The target was an antitoxin VbhA domain-containing protein from Micrococcaceae, possibly a single domain of it.

Target sequence: MSKILDLESRWPELFAGLGSQSRNAIVQAFVASWHEGWEPNREDVENLTNFVRGTYERAEYLRRAGALATQMLLK

Starting nanobody, numbered sequentially along the chain: EVQLVESGGGLVQAGGSLRLFCAASGFRVNAFNLAWLRQAPGKRREWVALIDLIGLTDYAKSVKDRFTISRDNAKNTVSLQMNSLKPEDTAIYFCAKFRSSSPDSFVSWGQGTQVTVSS

Co-folded model of the target and the binder:
């Protein structure tokens, strides 16, 4: 089985307006976890692409990134 | 195999400082969001601090400006500097990895390290 991480093909709309350098940096942020068996999800990719694009400010990005930590408190 | 091993806990007087360490194996600390959690006896586990994939940090209101989370990618560790400690900071502290608001199968934490703050 051939496996490559191709987030831009999977969710091209999330990368709209981003240059090639930004697109590559975003994909590389997920490569390490992907190699460890984590399938990137749309929510995480959307959060980071919107942060890099400037659509989300730091506070909104961190709120979304920390949502799972809040769930861990309920377990 | 994924492991997180917390260390650096102990007994300290109120107002004192401690630095906790979390040694990760089986994964790279820059591949996940990392958090410190704590649980006092008879209480629910609560989050304390987080550091995300790109190095941004956030803190629980009760510890903000007293605690600092940091990550050392070369040593594959996460640490928590705790200053101005209070008796209410007494708890078992856990290091955890996670990815998003999505499924539990990507969450792991260690056995914890005890911090006891005497008044």
């Amino acid at each position: 089985m051939s496996k490559i991480l191709d987030l831009e093909s999977r969710w091209p709309e999330l990368f709209a307006g981003l240059g090639s350098q930004s697109r590559n940096a975003i994909v590389q942020a997920f490569v390490a976890s992907w190699h460890e068996g984590w399938e990137p999800n749309r929510e995480d990719v959307e959060n980071l692409t919107n942060f890099v694009r400037g659509t989300y400010e730091r506070a909104e990005y961190l709120r979304r990134a920390g949502a799972l930590a809040t769930q861990m408190l309920l377990k | 195999e994924v492991q997180l091993v917390e260390s650096g806990g102990g007994l300290v007087q109120a107002g004192g400082s401690l630095r906790l360490f979390c040694a990760a194996s089986g994964f790279r600390v820059n591949a996940f969001n990392l958090a410190w959690l704590r649980q006092a006896p008879g209480k629910r586990r609560e989050w304390v601090a987080l550091i995300d994939l790109i190095g941004l940090t956030d803190y629980a209101k009760s510890v903000k400006d007293r605690f600092t989370i940091s990550r050392d990618n070369a040593k594959n560790t996460v640490s928590l500097q705790m200053n101005s400690l209070k008796p209410e900071d007494t708890a078992i502290y856990f290091c955890a990895k996670f990815r998003s608001s999505s499924p539990d199968s990507f969450v792991s934490w260690g056995q914890g390290t005890q911090v006891t703050v005497s008044s």

Every structure and every effect on binding described here was computed, and none was measured.

The first mutant carried Arg28Thr in the binder's CDR1, where the arginine made a backbone hydrogen bond to target Glu36. Predicted affinity stayed about the same, and the starting design remained the parent, the design on which the next mutant was built. Threonine kept the backbone bond and added another hydrogen bond to Glu36, which apparently offered little net benefit.

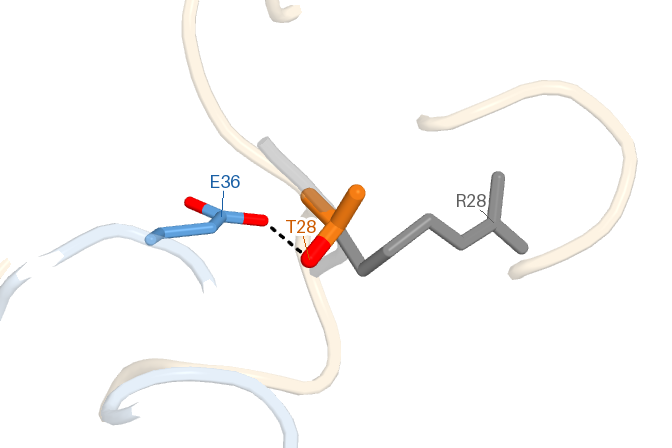
Arg28Thr is shown beside target Glu36, with the old side chain in gray, the new one in orange and the target in blue. The close-ups each come from a single predicted structure, whose polar contacts are dashed; the text goes by what most predictions agree on, which may be fewer bonds.

Arg99Phe replaced a CDR3 arginine that lay against target Trp38 and formed a salt bridge with target Asp44. This substitution was predicted to strengthen binding greatly, and the mutant became the parent. The phenyl ring rested on target Ser33, Glu36, Gly37 and Trp38, where a helix runs into a loop. Binder Ala31 also reached target Glu36, binder Phe106 met Gly37, and binder Ser101 gained a backbone hydrogen bond to Asp44. A flat, nonpolar ring probably fitted this surface well enough to outweigh the lost salt bridge.

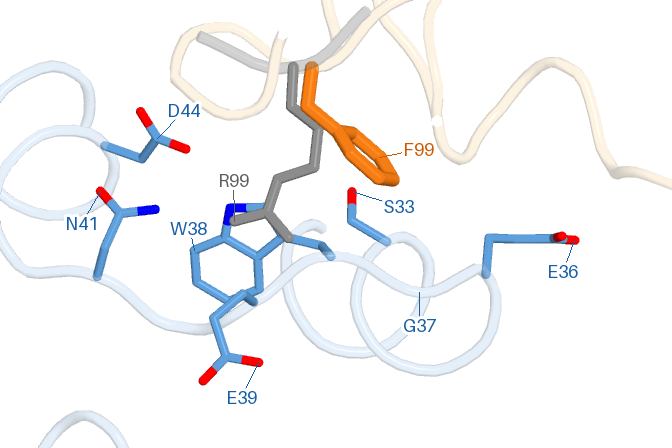
Arg99Phe is shown with target residues including Ser33, Glu36, Gly37, Trp38 and Asp44.

In Leu53Ile + Ser105Gly, the CDR2 leucine had touched target Ala29 and Phe30, while the CDR3 serine had no lasting partner. The pair came out behind in the prediction and was dropped. Ile53 reached only Phe30, Gly105 made no stable contact, and binder Arg28 lost its backbone bond to target Glu36, although binder Ile54 gained target Tyr61. Either the altered branching at 53 or a more flexible CDR3 could have been responsible.

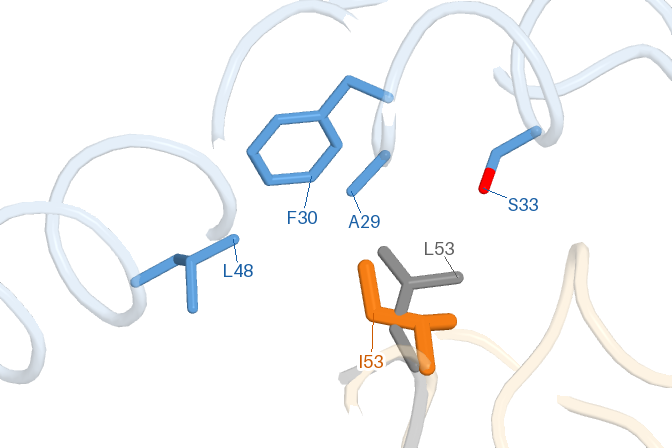
Leu53Ile is shown with target Ala29, Phe30, Ser33 and Leu48.

Phe106Glu put an acid in place of a CDR3 ring that leaned on target Gly37. Predicted affinity fell, so the phenylalanine stayed. Glutamate found no consistent partner, and a new contact between binder Leu50 and target Leu62 did not compensate. The charged side chain probably favored water over the surface that the ring had covered.

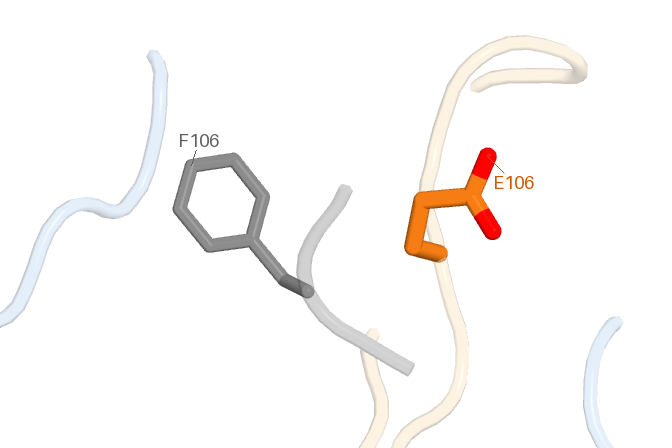
Phe106Glu is shown with the old binder laid onto the new pose and no target residue close enough to draw.

Ser101Val + Val107Ile changed two CDR3 residues. The serine had bonded to target Asp44 through both backbone and side chain, and the valine had touched target Met72. The combination was expected to hurt binding badly and was not kept. Val101 retained only the backbone bond, and Ile107 contacted target Leu68 instead of Met72. Binder Phe99 gained target Phe30, while binder Ser100 left target Ala65. Losing a hydroxyl beside a carboxylate was a plausible cause, though the two substitutions were not separated.

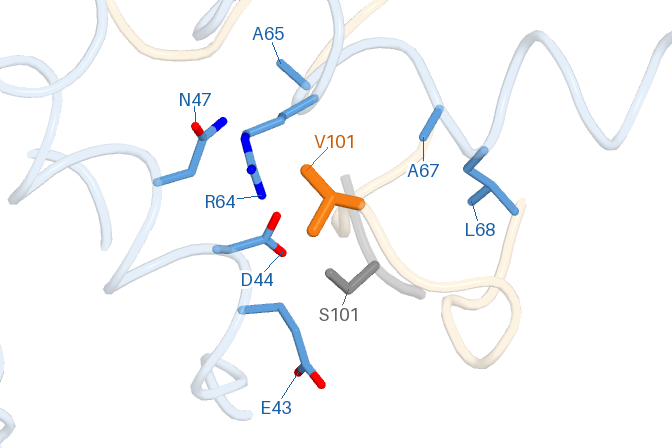
Ser101Val is shown with target residues including Glu43, Asp44, Ala65 and Leu68.

Ser101Val + Ser105Gly replaced the same Asp44-bonded serine along with the serine that had no regular target contact. Here predicted affinity dropped steeply, and the parent was unchanged. Val101 lay against target Glu43 and kept the backbone bond to Asp44, but could not make the side-chain bond, and Gly105 remained unengaged. Two large losses sharing Ser101Val suggested that the hydroxyl mattered, although valine was never tried alone.

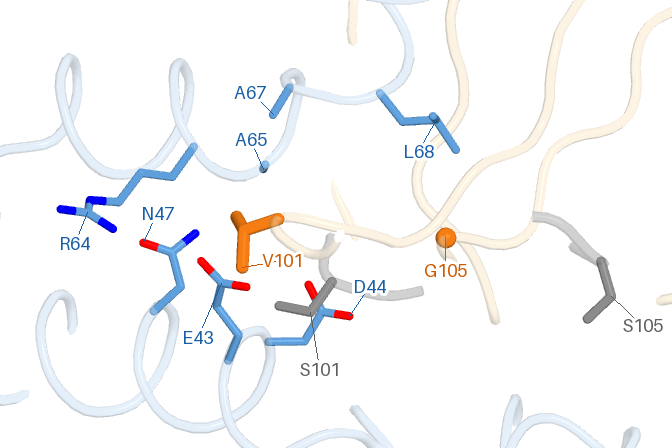
Ser101Val + Ser105Gly is shown near target Glu43, Asp44, Arg64 and Ala65, with the old binder laid onto the new pose.

Asp52Phe + Phe99Tyr involved two loops. In CDR2, Asp52 had hydrogen-bonded to target Tyr61 and touched both it and Leu62, while Phe99 had covered target Ser33 and Glu36 through Trp38. The mutant was predicted to weaken binding and was set aside. Phe52 contacted target Leu62 and Ala65 but gave up Tyr61, and Tyr99 gained a hydrogen bond to Glu36 but left Gly37. The whole binder shifted, with its Arg28 and Ala31 losing their backbone bonds and its Phe32 settling against target Ala32 and Ser33. Added bulk at either site may have caused the move.

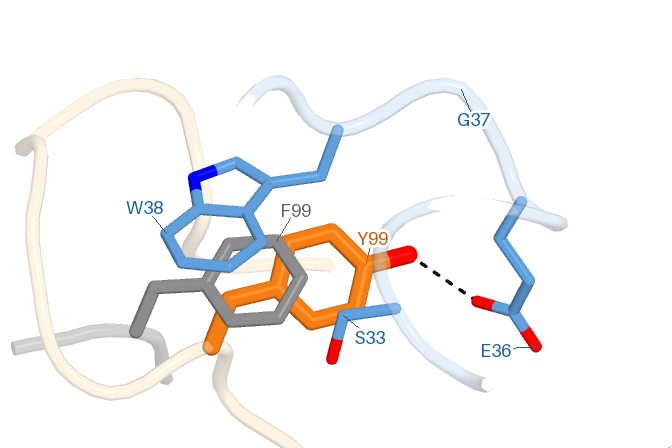
Phe99Tyr is shown with target Ser33, Glu36, Gly37 and Trp38.

Asp52Ser + Phe98Trp exchanged that same aspartate, beside target Tyr61 and Leu62, and a CDR3 phenylalanine that sat on target Gly66 and Ala69. This pair came out ahead in the prediction, and both substitutions joined Arg99Phe in the parent. Ser52 kept the hydrogen bond and packing with Tyr61. Trp98 spread across target Ala65, Gly66, Leu68 and Ala69 and hydrogen-bonded to the Ala65 backbone. Binder Ile54 gained target Tyr61, binder Ser101 bonded to target Glu43, and binder Phe106 traded Gly37 for Ala69, while binder Val107 left Met72. Small residues leave a helix backbone accessible, which probably suited the broad indole and its NH donor, but the gain could not be assigned to one substitution.

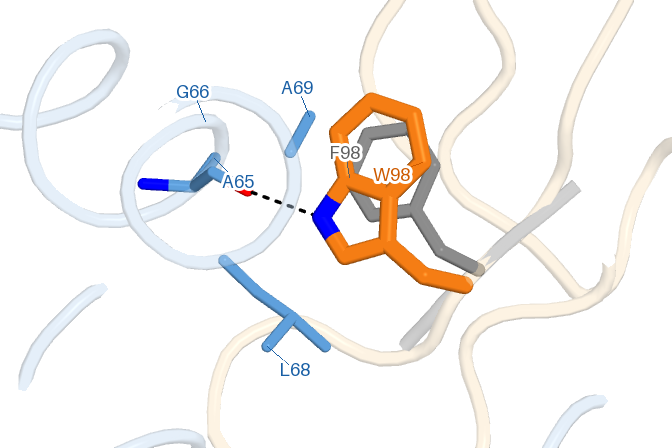
Phe98Trp is shown with target Ala65, Gly66, Leu68 and Ala69.

Phe99Met put a flexible chain in place of the ring lying on target Ser33, Glu36, Gly37 and Trp38. Binding was predicted to be much weaker, and Phe99 was retained. Methionine touched the same residues, so its own partners did not explain the loss. Nearby, however, binder Ser101 lost its bond to target Glu43, and binder Phe106 came away from target Ala69 and Met72. The rigid ring may have helped to position the rest of CDR3.

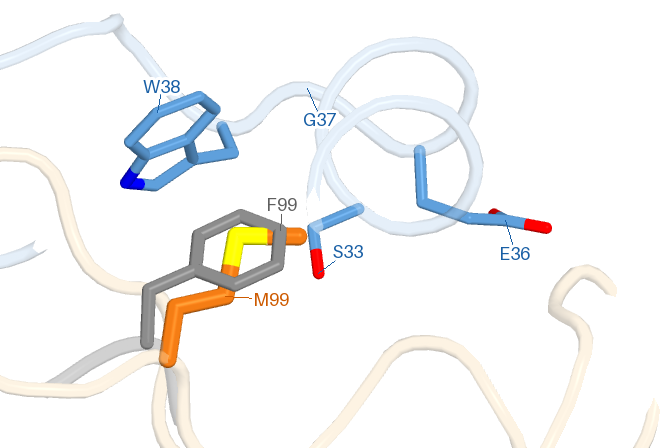
Phe99Met is shown against target Ser33, Glu36, Gly37 and Trp38.

Trp98Leu exchanged the indole that covered target Ala65, Gly66, Leu68 and Ala69 and bonded to the Ala65 backbone. The mutant fell far behind in the prediction and was discarded. Leucine touched only Ala69. Binder Asn33 picked up a bond to the Ala65 backbone and binder Leu50 met Ala65 and Gly66, but binder Phe99 and Ser101 both lost contacts. Hydrophobic character alone was apparently no replacement for the breadth and hydrogen bond of tryptophan.

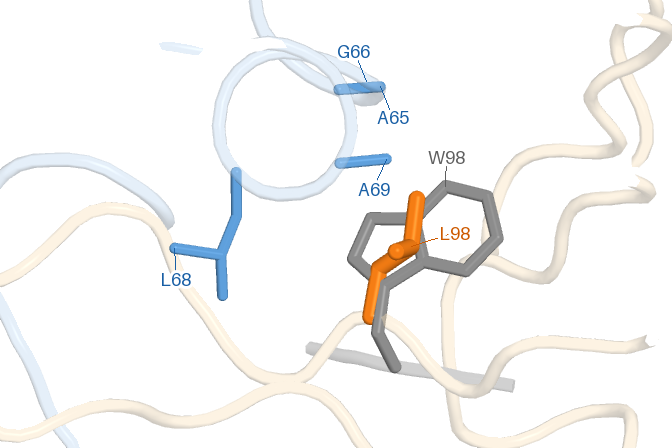
Trp98Leu is shown beside target Ala65, Gly66, Leu68 and Ala69.

Ala31Gln lengthened a CDR1 residue that touched target Ala32 and Glu36 and made a backbone hydrogen bond to target Ser33. Predicted affinity fell sharply, and the alanine stayed. The mutant could not be placed reliably on the target, so its contacts were unknown. One reasonable inference was that glutamine had too little room where the loop ran so close to the helix.

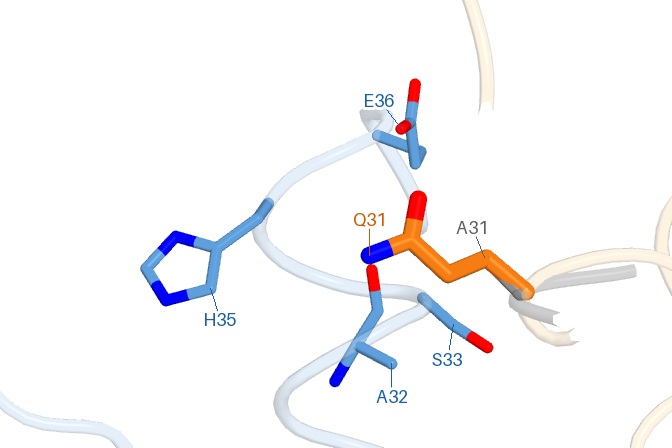
Ala31Gln is laid onto the parent's pose beside target Ala32, Ser33, His35 and Glu36.

Leu50His + Trp98Tyr altered a CDR2 leucine that only grazed target Leu62 and Gly66, together with the tryptophan bonded to target Ala65. The substitutions were expected to hurt binding severely, and neither was carried forward. His50 touched Ala65, while Tyr98 reached just target Gly66 and Ala69, as phenylalanine had, without the backbone bond. Binder Ser100 now bonded to that backbone, but binder Ser101 lost its bond to target Glu43. The result fitted a preference for indole at 98, though the polar histidine may have contributed.

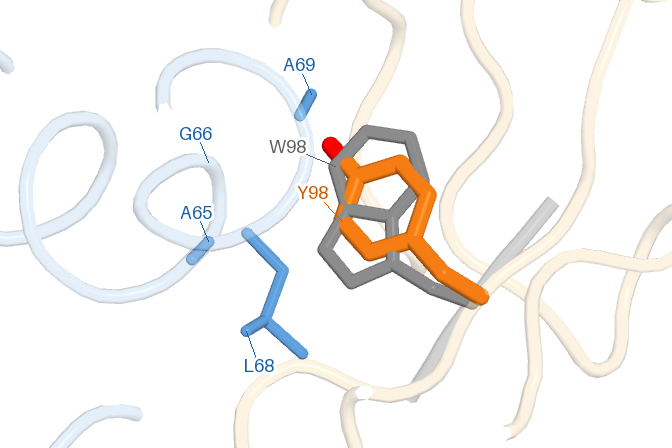
Trp98Tyr is shown with target Ala65, Gly66, Leu68 and Ala69.

Ser52Met replaced the CDR2 serine that touched and hydrogen-bonded to target Tyr61. It was predicted to weaken binding, leaving the parent as it was. Methionine lay against target Tyr61 and Leu62 without the hydrogen bond, and binder Ile54 lost Tyr61, although binder Asp58 formed a salt bridge with target Arg58. Together with the Phe52 mutant, this suggested that a small polar partner for the tyrosine served better than hydrophobic bulk.

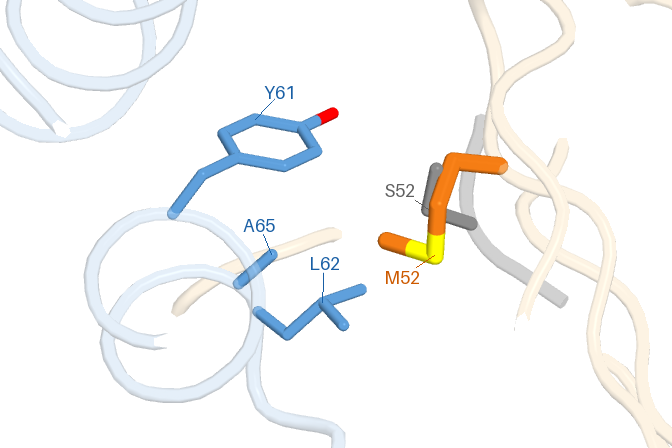
Ser52Met is shown with target Tyr61, Leu62 and Ala65.

Phe99Ile introduced a branched aliphatic side chain where the ring met target Ser33, Glu36, Gly37 and Trp38. The prediction placed it far behind the parent, which was kept. Isoleucine reached only Ser33 and Trp38. Binder Ser52 lost its bond to target Tyr61 and binder Phe106 left Ala69, while binder Ser100 gained a bond to target Asp44. Isoleucine was probably too short and too differently shaped to stand in for a flat ring.

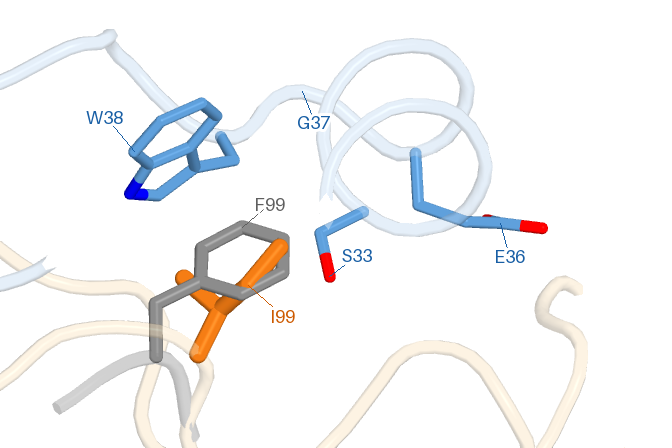
Phe99Ile is shown beside target Ser33, Glu36, Gly37 and Trp38.

In Arg28Thr + Ser101Thr, the arginine had made its backbone bond to target Glu36, and the serine had hydrogen-bonded to target Glu43 and Asp44. Predicted affinity declined, and the mutant was not adopted. Thr28 again added a bond to Glu36. Thr101 kept the Asp44 bonds and still touched Glu43, but no longer bonded to it. Since Arg28Thr alone had been neutral in the starting design, position 101 was the likelier cause, perhaps because the extra methyl restricted the hydroxyl's orientation.

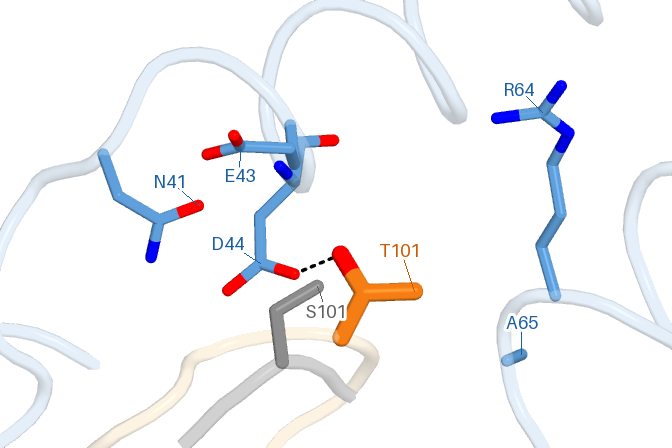
Ser101Thr is shown with target Asn41, Glu43, Asp44, Arg64 and Ala65.

Ala31Gln + Leu50Tyr enlarged both the alanine next to target Ala32, Ser33 and Glu36 and the leucine that brushed target Leu62 and Gly66. The pair was predicted to weaken binding greatly and was rejected. No dependable arrangement of the complex emerged, so contacts could not explain the result. Ala31Gln had done the same by itself, which left the effect of tyrosine unknown.

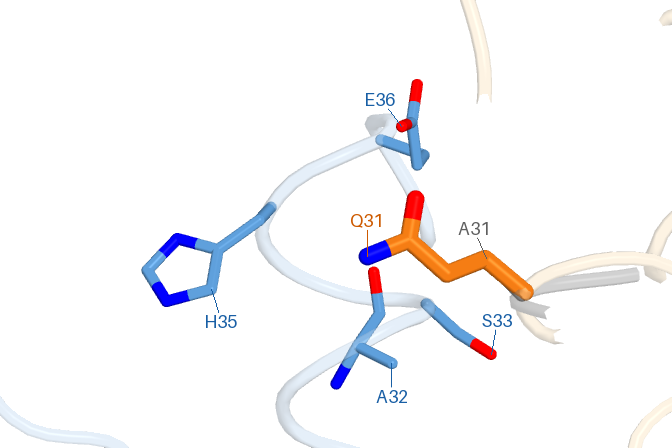
Ala31Gln in the double mutant is laid onto the parent's pose near target Ala32, Ser33, His35 and Glu36.

The best design overall was Asp52Ser + Phe98Trp + Arg99Phe, which came out far ahead of the starting nanobody in the prediction and had a confidently modelled interface.

Final sequence: EVQLVESGGGLVQAGGSLRLFCAASGFRVNAFNLAWLRQAPGKRREWVALISLIGLTDYAKSVKDRFTISRDNAKNTVSLQMNSLKPEDTAIYFCAKWFSSSPDSFVSWGQGTQVTVSS

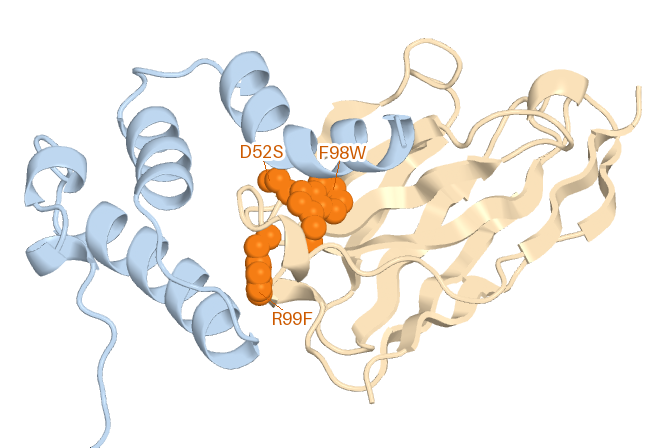
The whole final complex is shown with the target in pale blue, the binder in pale orange and the side chains that differ from the start as orange spheres.

Taken together, the predictions favored a binder anchored by CDR3. They preferred tryptophan at 98 against the target helix from Ala65 to Ala69, phenylalanine at 99 on the target's Ser33 to Trp38 surface, and serine at 101 to bond with target Glu43 and Asp44. Binder Phe106 added nonpolar contact with target Leu68, Ala69 and Met72. Outside CDR3, they favored a small alanine at 31 and a small hydrogen-bonding residue at 52, facing target Tyr61. Binder Leu53, Ile54 and Leu56 covered a largely hydrophobic surface including target Phe30, Leu48, Phe51 and Tyr61, and the framework met target Leu73, although of these positions only 53 was varied.

The predictions argued against aliphatic replacements at 98 or 99, glutamine at 31, bulk at 52 and an acid at 106. Less certainly, since the evidence came from paired substitutions, they also disfavored tyrosine at 98 or 99 and branching at 101. An added hydrogen bond or salt bridge did not by itself raise predicted affinity, and the favored side chains were those that fitted their own patch while keeping the neighboring anchors in place.